# Substitutions at the interface of a minibinder with a metal-sensitive transcriptional regulator

The target was a bacterial metal-sensitive transcriptional regulator. Its site was a largely helical surface, with nonpolar side chains bordered by polar and charged ones.

Target sequence: MAGHKRNILPLPHRHAHGVTPGIKRANLHRLKRIEGQVRGLQQMVQDDRYCPDILVQVAAVREALAALRASLLQNHLEHCLTHALRGGGKQAVAMQAEFMKLIRQP

Starting minibinder (79 residues): PPSRAELRRKPARLMKKLMKKIKKKAKKKKTPELQPIEQFAAMLAEIFEQFGGQNPEADRRYESMIQQLEDAVDAVDDD

The two are predicted to dock like this:
């Protein structure tokens, strides 16, 4: 099944083109804040904190992740728009299909 | 600071204008050049519905994309 010749090297990661430096910096800052918030949640669970208090913090983390998702979707849309307006036929269509799937993800 | 509704007002107006312009042009003649513009306008409308008005910098970028699509619609030949 998974044969001996199937190596463990992963496929190359795809990389975005045309990422605005300001957006990248903002996204990294959001992730750093989210990391701290999750560490706070770990401590609250460890300390057996009141469940509604934990849930308020969970909601805050969800909002922070929503902001990151919004930024990523916007940047991806800008990239797809550039390809479509330059006559990027089938590649633009494939990007659109993937984008609609992502935006409709719960 | 301005509310989400205040931030949304201008780009929402521009988005509605774009969608009306696309519909008018599509009724007249649907061409291969118009299809990707319609698709991107639909994607932009969906993401703007979910996230519009939350960040002034992001809203300016939405407006920029709306303008690019409007220019592209205007460039589609009716002949």
């Amino acid at each position: 099944m998974a044969g001996h010749k199937r190596n463990i090297l992963p496929l190359p990661h795809r990389h975005a083109h045309g990422v605005t430096p300001g957006i990248k910096r903002a996204n990294l800052h959001r992730l750093k804040r989210i990391e701290g918030q999750v560490r706070g949640l770990q401590q609250m669970v460890q300390d057996d904190r009141y469940c509604p208090d934990i849930l308020v913090q969970v909601a805050a983390v969800r909002e922070a992740l929503a902001a990151l998702r919004a930024s990523l979707l916007q940047n991806h849309l800008e990239h797809c728009l550039t390809h479509a307006l330059r006559g990027g036929g089938k590649q633009a269509v494939a990007m659109q299909a993937e984008f609609m799937k992502l935006i409709r993800q719960p | 600071p301005p509310s989400r509704a205040e931030l949304r007002r201008k780009p929402a107006r521009l988005m509605k204008k774009l969608m009306k312009k696309i519909k008018k042009k599509a009724k007249k003649k649907k061409t291969p050049e118009l299809q990707p513009i319609e698709q991107f306008a639909a994607m932009l409308a969906e993401i703007f519905e979910q996230f519009g008005g939350q960040n002034p910098e992001a809203d300016r970028r939405y407006e920029s994309m709306i303008q690019q699509l409007e220019d592209a619609v205007d460039a589609v030949d009716d002949d």

All structures and effects on binding described here were predicted by computation, and none was measured. Each variant was compared with the reference, the best design up to that point, initially the starting minibinder. Target residues are labelled as such; all others belong to the binder.

## The contact faces of binder helices 2 and 3

Variant 1 combined Q39→V and E46→Y in helix 2. Q39 had hydrogen-bonded to target Q96, while E46 had touched target M100 and I103 and formed a salt bridge with target R104. The pair was computed to be unfavorable. No reliable binding geometry emerged, although lost polar pairing was a possible cause.

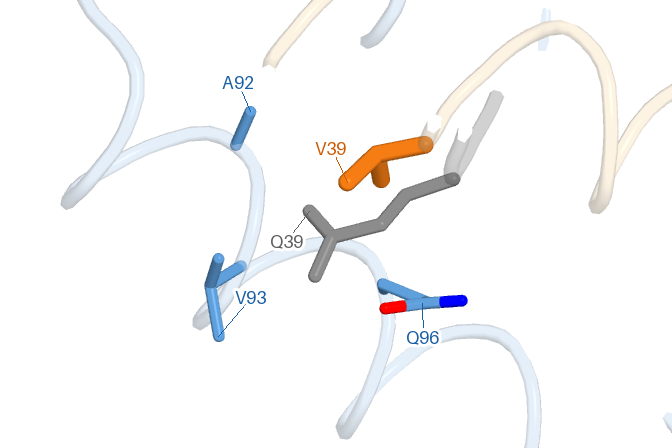
Q39→V beside target A92, V93 and Q96, with the old side chain gray, the new one orange and target residues blue. Only one of the repeated predictions is pictured each time, with dashes for its possible hydrogen bonds; the text counts only contacts that most of the models share.

In helix 3, variant 2 carried A58→L and Q68→D. The A58 backbone had hydrogen-bonded to target Q74, and Q68 had rested on target L81. These substitutions were computed to be strongly unfavorable, leaving the binder's placement uncertain. A carboxylate beside leucine may have been costly to desolvate.

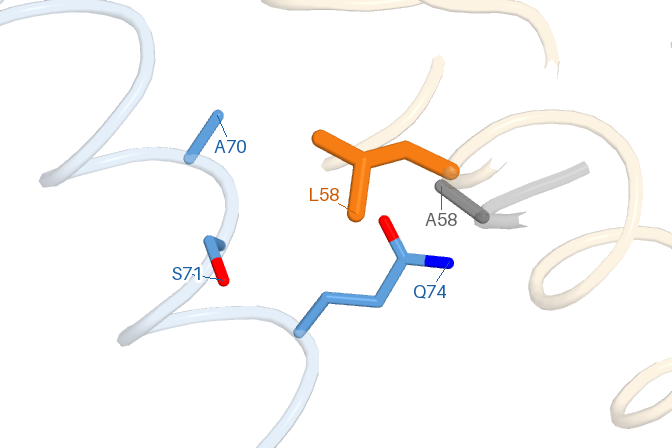
A58→L with target A70, S71 and Q74.

F40→D, alone in variant 3, replaced a ring lying against target L77, C80, L81 and A84. The computed effect was strongly unfavorable. The complex could not be modelled reliably, probably because a short, charged side chain suited this nonpolar patch poorly.

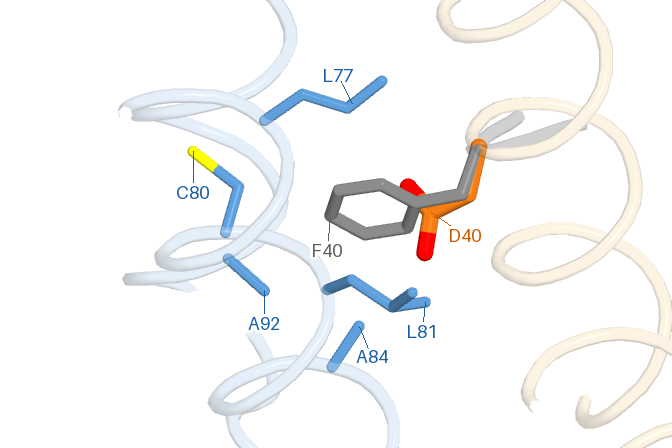
F40→D overlaid on the reference pose, with target L77, C80, L81 and A84.

Variant 4 paired E46→I, at the contact with target M100, I103 and R104, with Y62→A, which removed a ring from target Q74. It was computed to be highly unfavorable and gave no dependable structure. Loss of either the charge or the aromatic packing could have contributed.

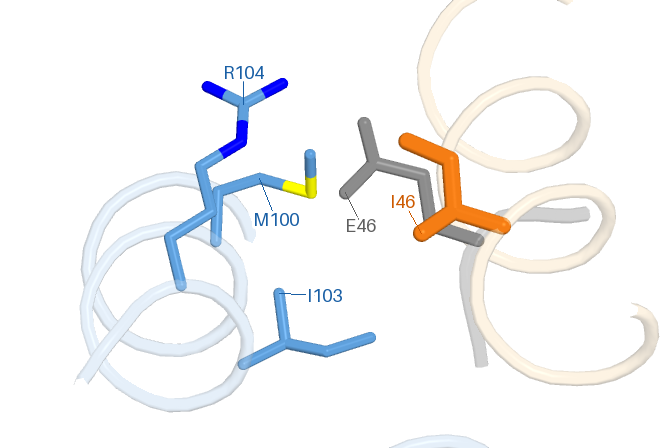
E46→I overlaid on the reference pose, with target M100, I103 and R104.

Variant 5 introduced F51→V and R61→A. F51 had covered target A70 and L73; R61 had lain against target Q74 and formed a salt bridge with target E78. The result was computed to be strongly unfavorable, with new contacts unresolved. The smaller side chains presumably gave up packing and charge pairing.

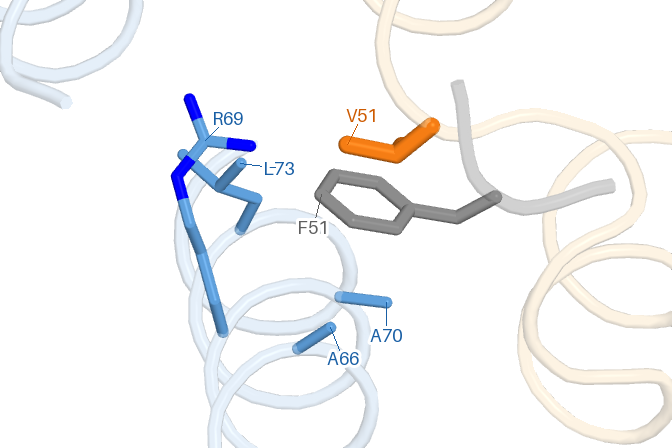
F51→V with target R69, A70 and L73.

The same contacts were altered in variant 6 by F51→Y and R61→S. This too was computed to be strongly unfavorable, without a settled orientation. Because position 51 stayed aromatic, loss of the arginine was a plausible shared cause, though it was not isolated.

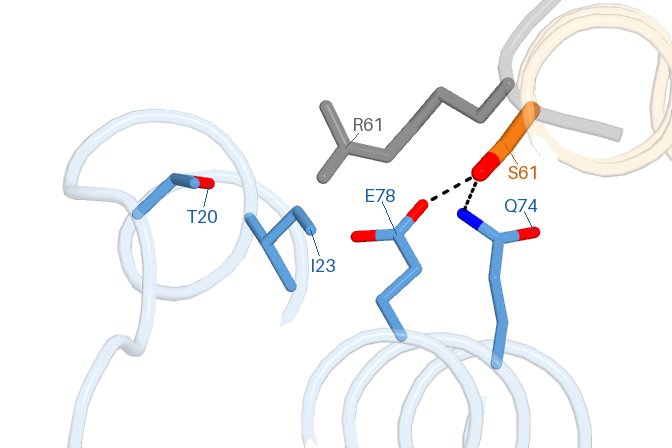
R61→S with target T20, I23, Q74 and E78.

In variant 7, L44→Y enlarged a residue touching target L77, and E46→Q neutralized the partner of target R104. The combination was computed to be unfavorable. Its interface was poorly defined, so crowding by tyrosine and loss of charge both remained possible explanations.

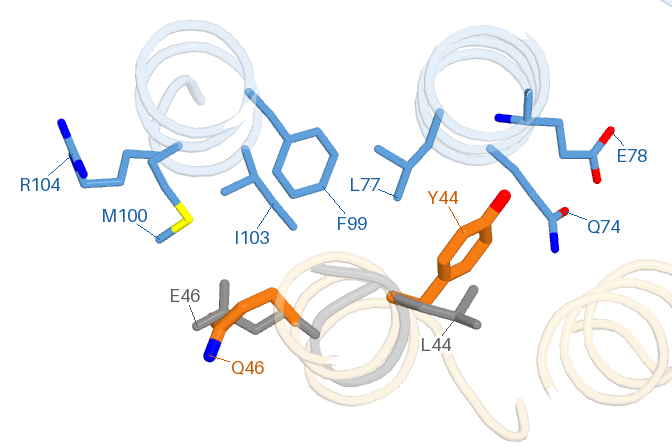
L44→Y and E46→Q with target L77, M100, I103 and R104.

Variant 8 placed A58→H at the backbone contact with target Q74 and Q68→L beside target L81. Its computed effect was unfavorable, and no trustworthy contacts were obtained. Leucine seemed chemically compatible with its neighbor, but its branching or the histidine's bulk may have fitted poorly.

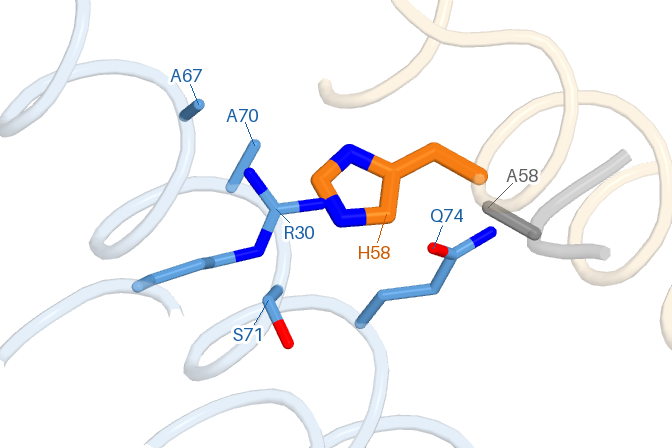
A58→H with target A70, S71 and Q74.

Q39→I and F40→N, in variant 9, replaced the hydrogen-bond partner of target Q96 and the ring on target L77, C80, L81 and A84. Together they were computed to be highly unfavorable. Placement was unreliable, but the parallel with F40→D suggested that position 40 tolerated small polar residues poorly.

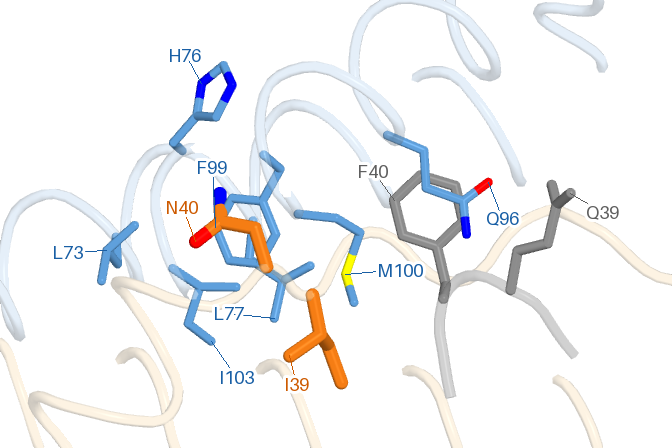
Q39→I and F40→N overlaid on the reference pose, with target L77, Q96 and F99.

Variant 10 comprised Q68→M and A72→L, at positions that had touched target L81 and L85, respectively. A strongly unfavorable effect was computed, with no well-defined complex. Added hydrophobicity was apparently insufficient, and leucine may have exceeded the space available to alanine.

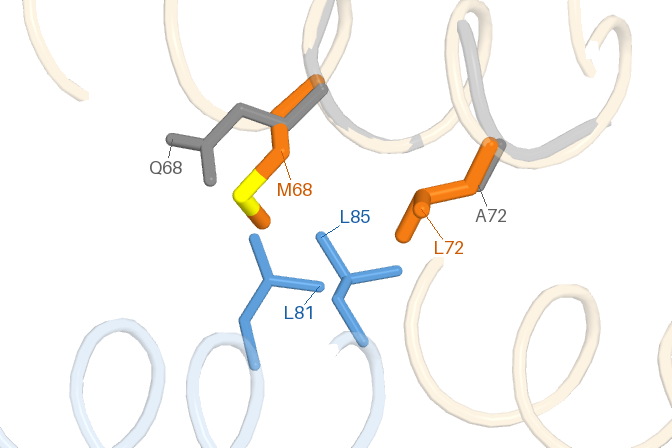
Q68→M and A72→L overlaid on the reference pose, with target L81 and L85.

Variant 11 joined N55→H, in a loop lacking steady target contact at that position, to R61→K, beside target Q74 and E78. It was computed to be strongly unfavorable, and its geometry was uncertain. Lysine preserved the charge, so arginine's reach and hydrogen bonding, or the loop's conformation, may have mattered.

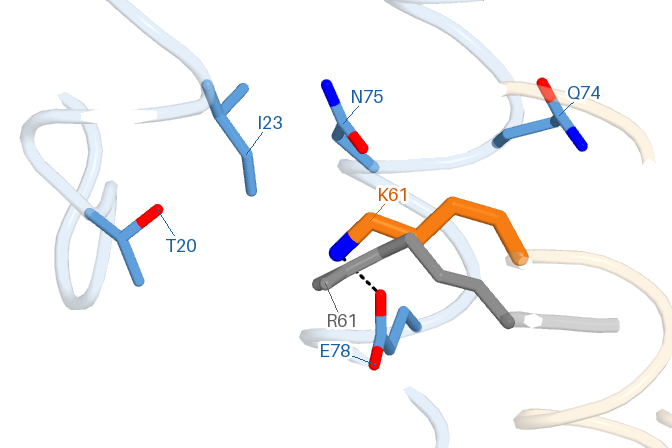
R61→K with target Q74, N75 and E78.

## The nonpolar center and its neighbors

M65 had contacted target Q74, L77, E78 and L81, and variant 12 carried only M65→F. This was computed to be strongly unfavorable. Although no reliable arrangement was found, a rigid ring probably could not fit where flexible methionine had.

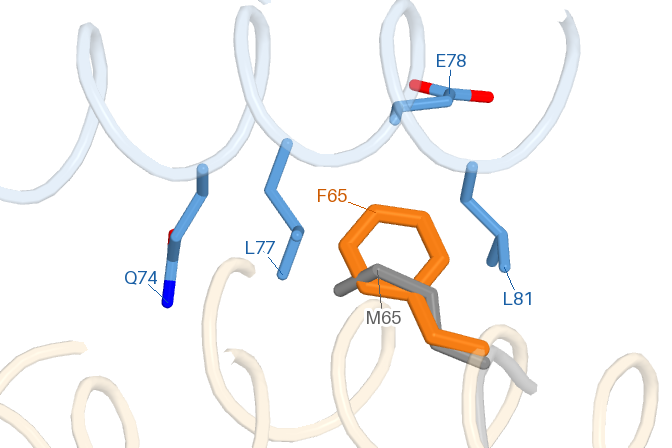
M65→F with target Q74, L77, E78 and L81.

Variant 13 combined M65→R at that position with M43→Y, where methionine had nestled among target L77, Q96, F99 and M100. The computed outcome was highly unfavorable and the binding mode unresolved. A bulky ring, a partly buried charge or both could have disturbed the center.

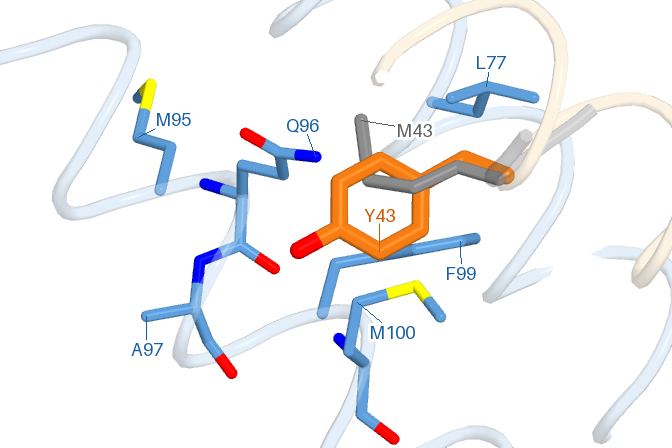
M43→Y overlaid on the reference pose, with target L77, Q96, F99 and M100.

In variant 14, F40→M alone replaced the ring on target L77, C80, L81 and A84. It was computed to be favorable, and the variant became the reference. M40 touched target C80, L81, A84 and A92, while M43 gained target C80 and Q50 gained packing against target I103. A flexible, still nonpolar side chain may have let helix 2 settle more closely.

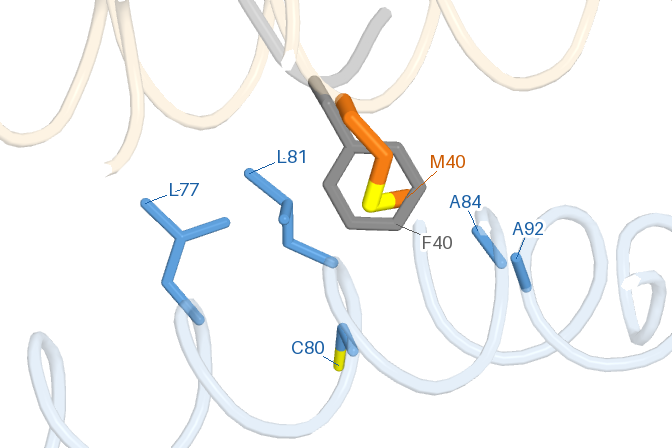
F40→M with target L77, C80, L81, A84 and A92.

Variant 15 added I47→F and A58→S. I47 had contacted target L73, Q74, F99 and I103, and the A58 backbone had bonded to target Q74. Computed to be favorable, both substitutions were carried forward. F47 lay against target L73, Q74, L77 and I103, and S58 supplemented the backbone bond with another hydrogen bond to target Q74. M43 gained contact with target M100, whereas P36 left target G89, and target Q74 lost its R61 hydrogen bond and Y62 packing. Fuller nonpolar packing, the serine hydroxyl or both may have outweighed those losses.

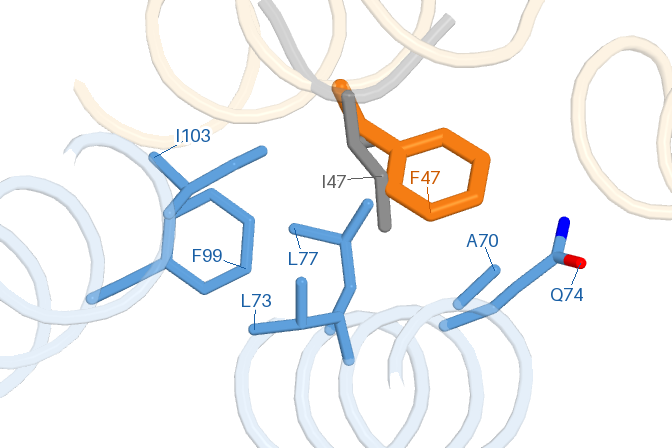
I47→F with target L73, Q74, L77, F99 and I103.

## The margins of the site

Q68→F, alone in variant 16, replaced the glutamine resting on target L81. The substitution was computed to be strongly unfavorable. F68 reached target L81 and L85, while the distant salt bridge between E46 and target R104 disappeared. The binder may have shifted, but the local contacts did not explain so large a penalty.

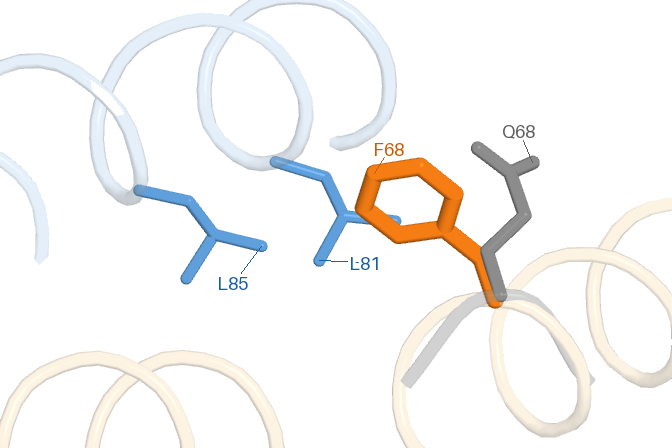
Q68→F with target L81 and L85.

Variant 17 carried Q50→E and F51→Q. Q50 had touched target I103 and hydrogen-bonded to its backbone; F51 had covered target A70, L73 and I103. An unfavorable effect was computed. E50 still touched target I103 but exchanged the hydrogen bond for a salt bridge with target R69, and Q51 retained only target A70. The new charge pair apparently did not repay these losses.

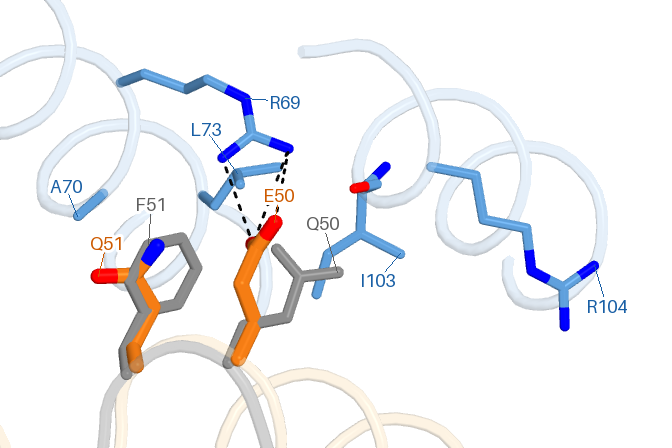
Q50→E and F51→Q with target R69, A70, L73 and I103.

Variant 18 introduced Q39→I and Y62→I. In the reference, Q39 had lain against target V93 and Q96, while Y62 only grazed target Q74. The pair was computed to be favorable and entered the reference. I39 additionally reached target A92, and I62 remained marginal. P36, M43 and A72 gained target A84, M95 and L85, respectively. Nonpolar packing at position 39 was the likelier cause, although neither substitution was tested alone.

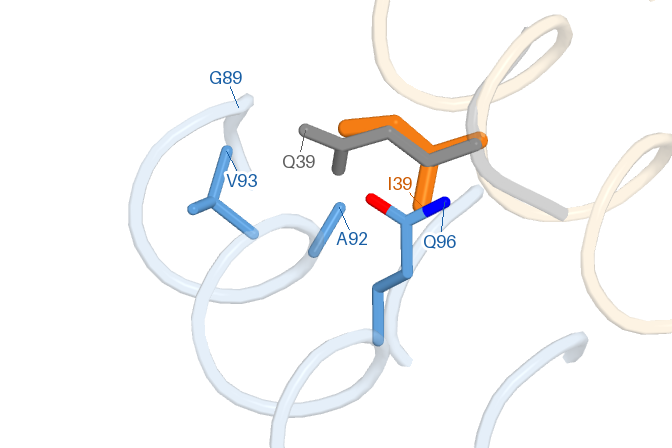
Q39→I with target G89, A92, V93 and Q96.

In variant 19, F51→Y altered the ring on target A70, L73 and I103, and M65→S shortened the residue on target L77, E78 and L81. The outcome was computed to be about neutral, and the reference was retained. Y51 kept its packing and hydrogen-bonded to target R69, whereas S65 scarcely reached target E78 and L81. M40 gained target A92, binder L69 gained target L85, and P36 lost target A84. Gains and losses may have cancelled.

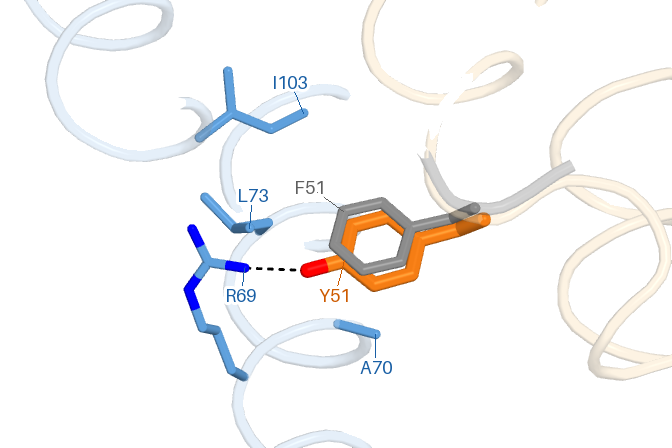
F51→Y with target R69, A70, L73 and I103.

## The interface as a whole

The best design was variant 18, carrying Q39→I, F40→M, I47→F, A58→S and Y62→I. Relative to the start, this set was computed to be strongly favorable, with a confidently modelled interface.

Final sequence: PPSRAELRRKPARLMKKLMKKIKKKAKKKKTPELQPIEIMAAMLAEFFEQFGGQNPESDRRIESMIQQLEDAVDAVDDD

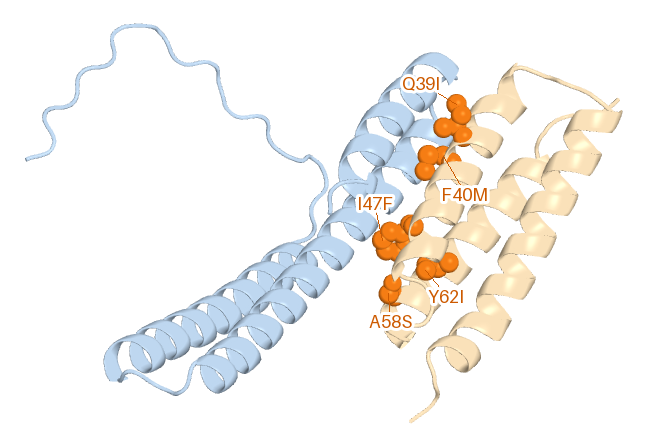
The final complex, with the target pale blue, the binder pale orange and side chains differing from the start as orange spheres.

The predictions favored a nonpolar face on helix 2: isoleucine at 39 against target A92 and V93, flexible methionines at 40 and 43 around target C80, L44 on target L77, and aromatic rings at 47 and 51 against target L73 and I103. Around it, they favored E46 beside target M100, Q50 bonded to the backbone of target I103, a small hydroxyl-bearing residue at 58 for target Q74, and arginine at 61 for target N75 and E78. Except at position 40, these preferences rested on paired substitutions.

The clearest features to avoid were a short polar or charged residue at 40 and a bulky ring at 65 or 68, where methionine and glutamine were retained against target L81. Every variant replacing E46, R61 or Q68 was also computed to be unfavorable. The predictions thus favored nonpolar side chains matched to the available space, with their polar neighbors preserved.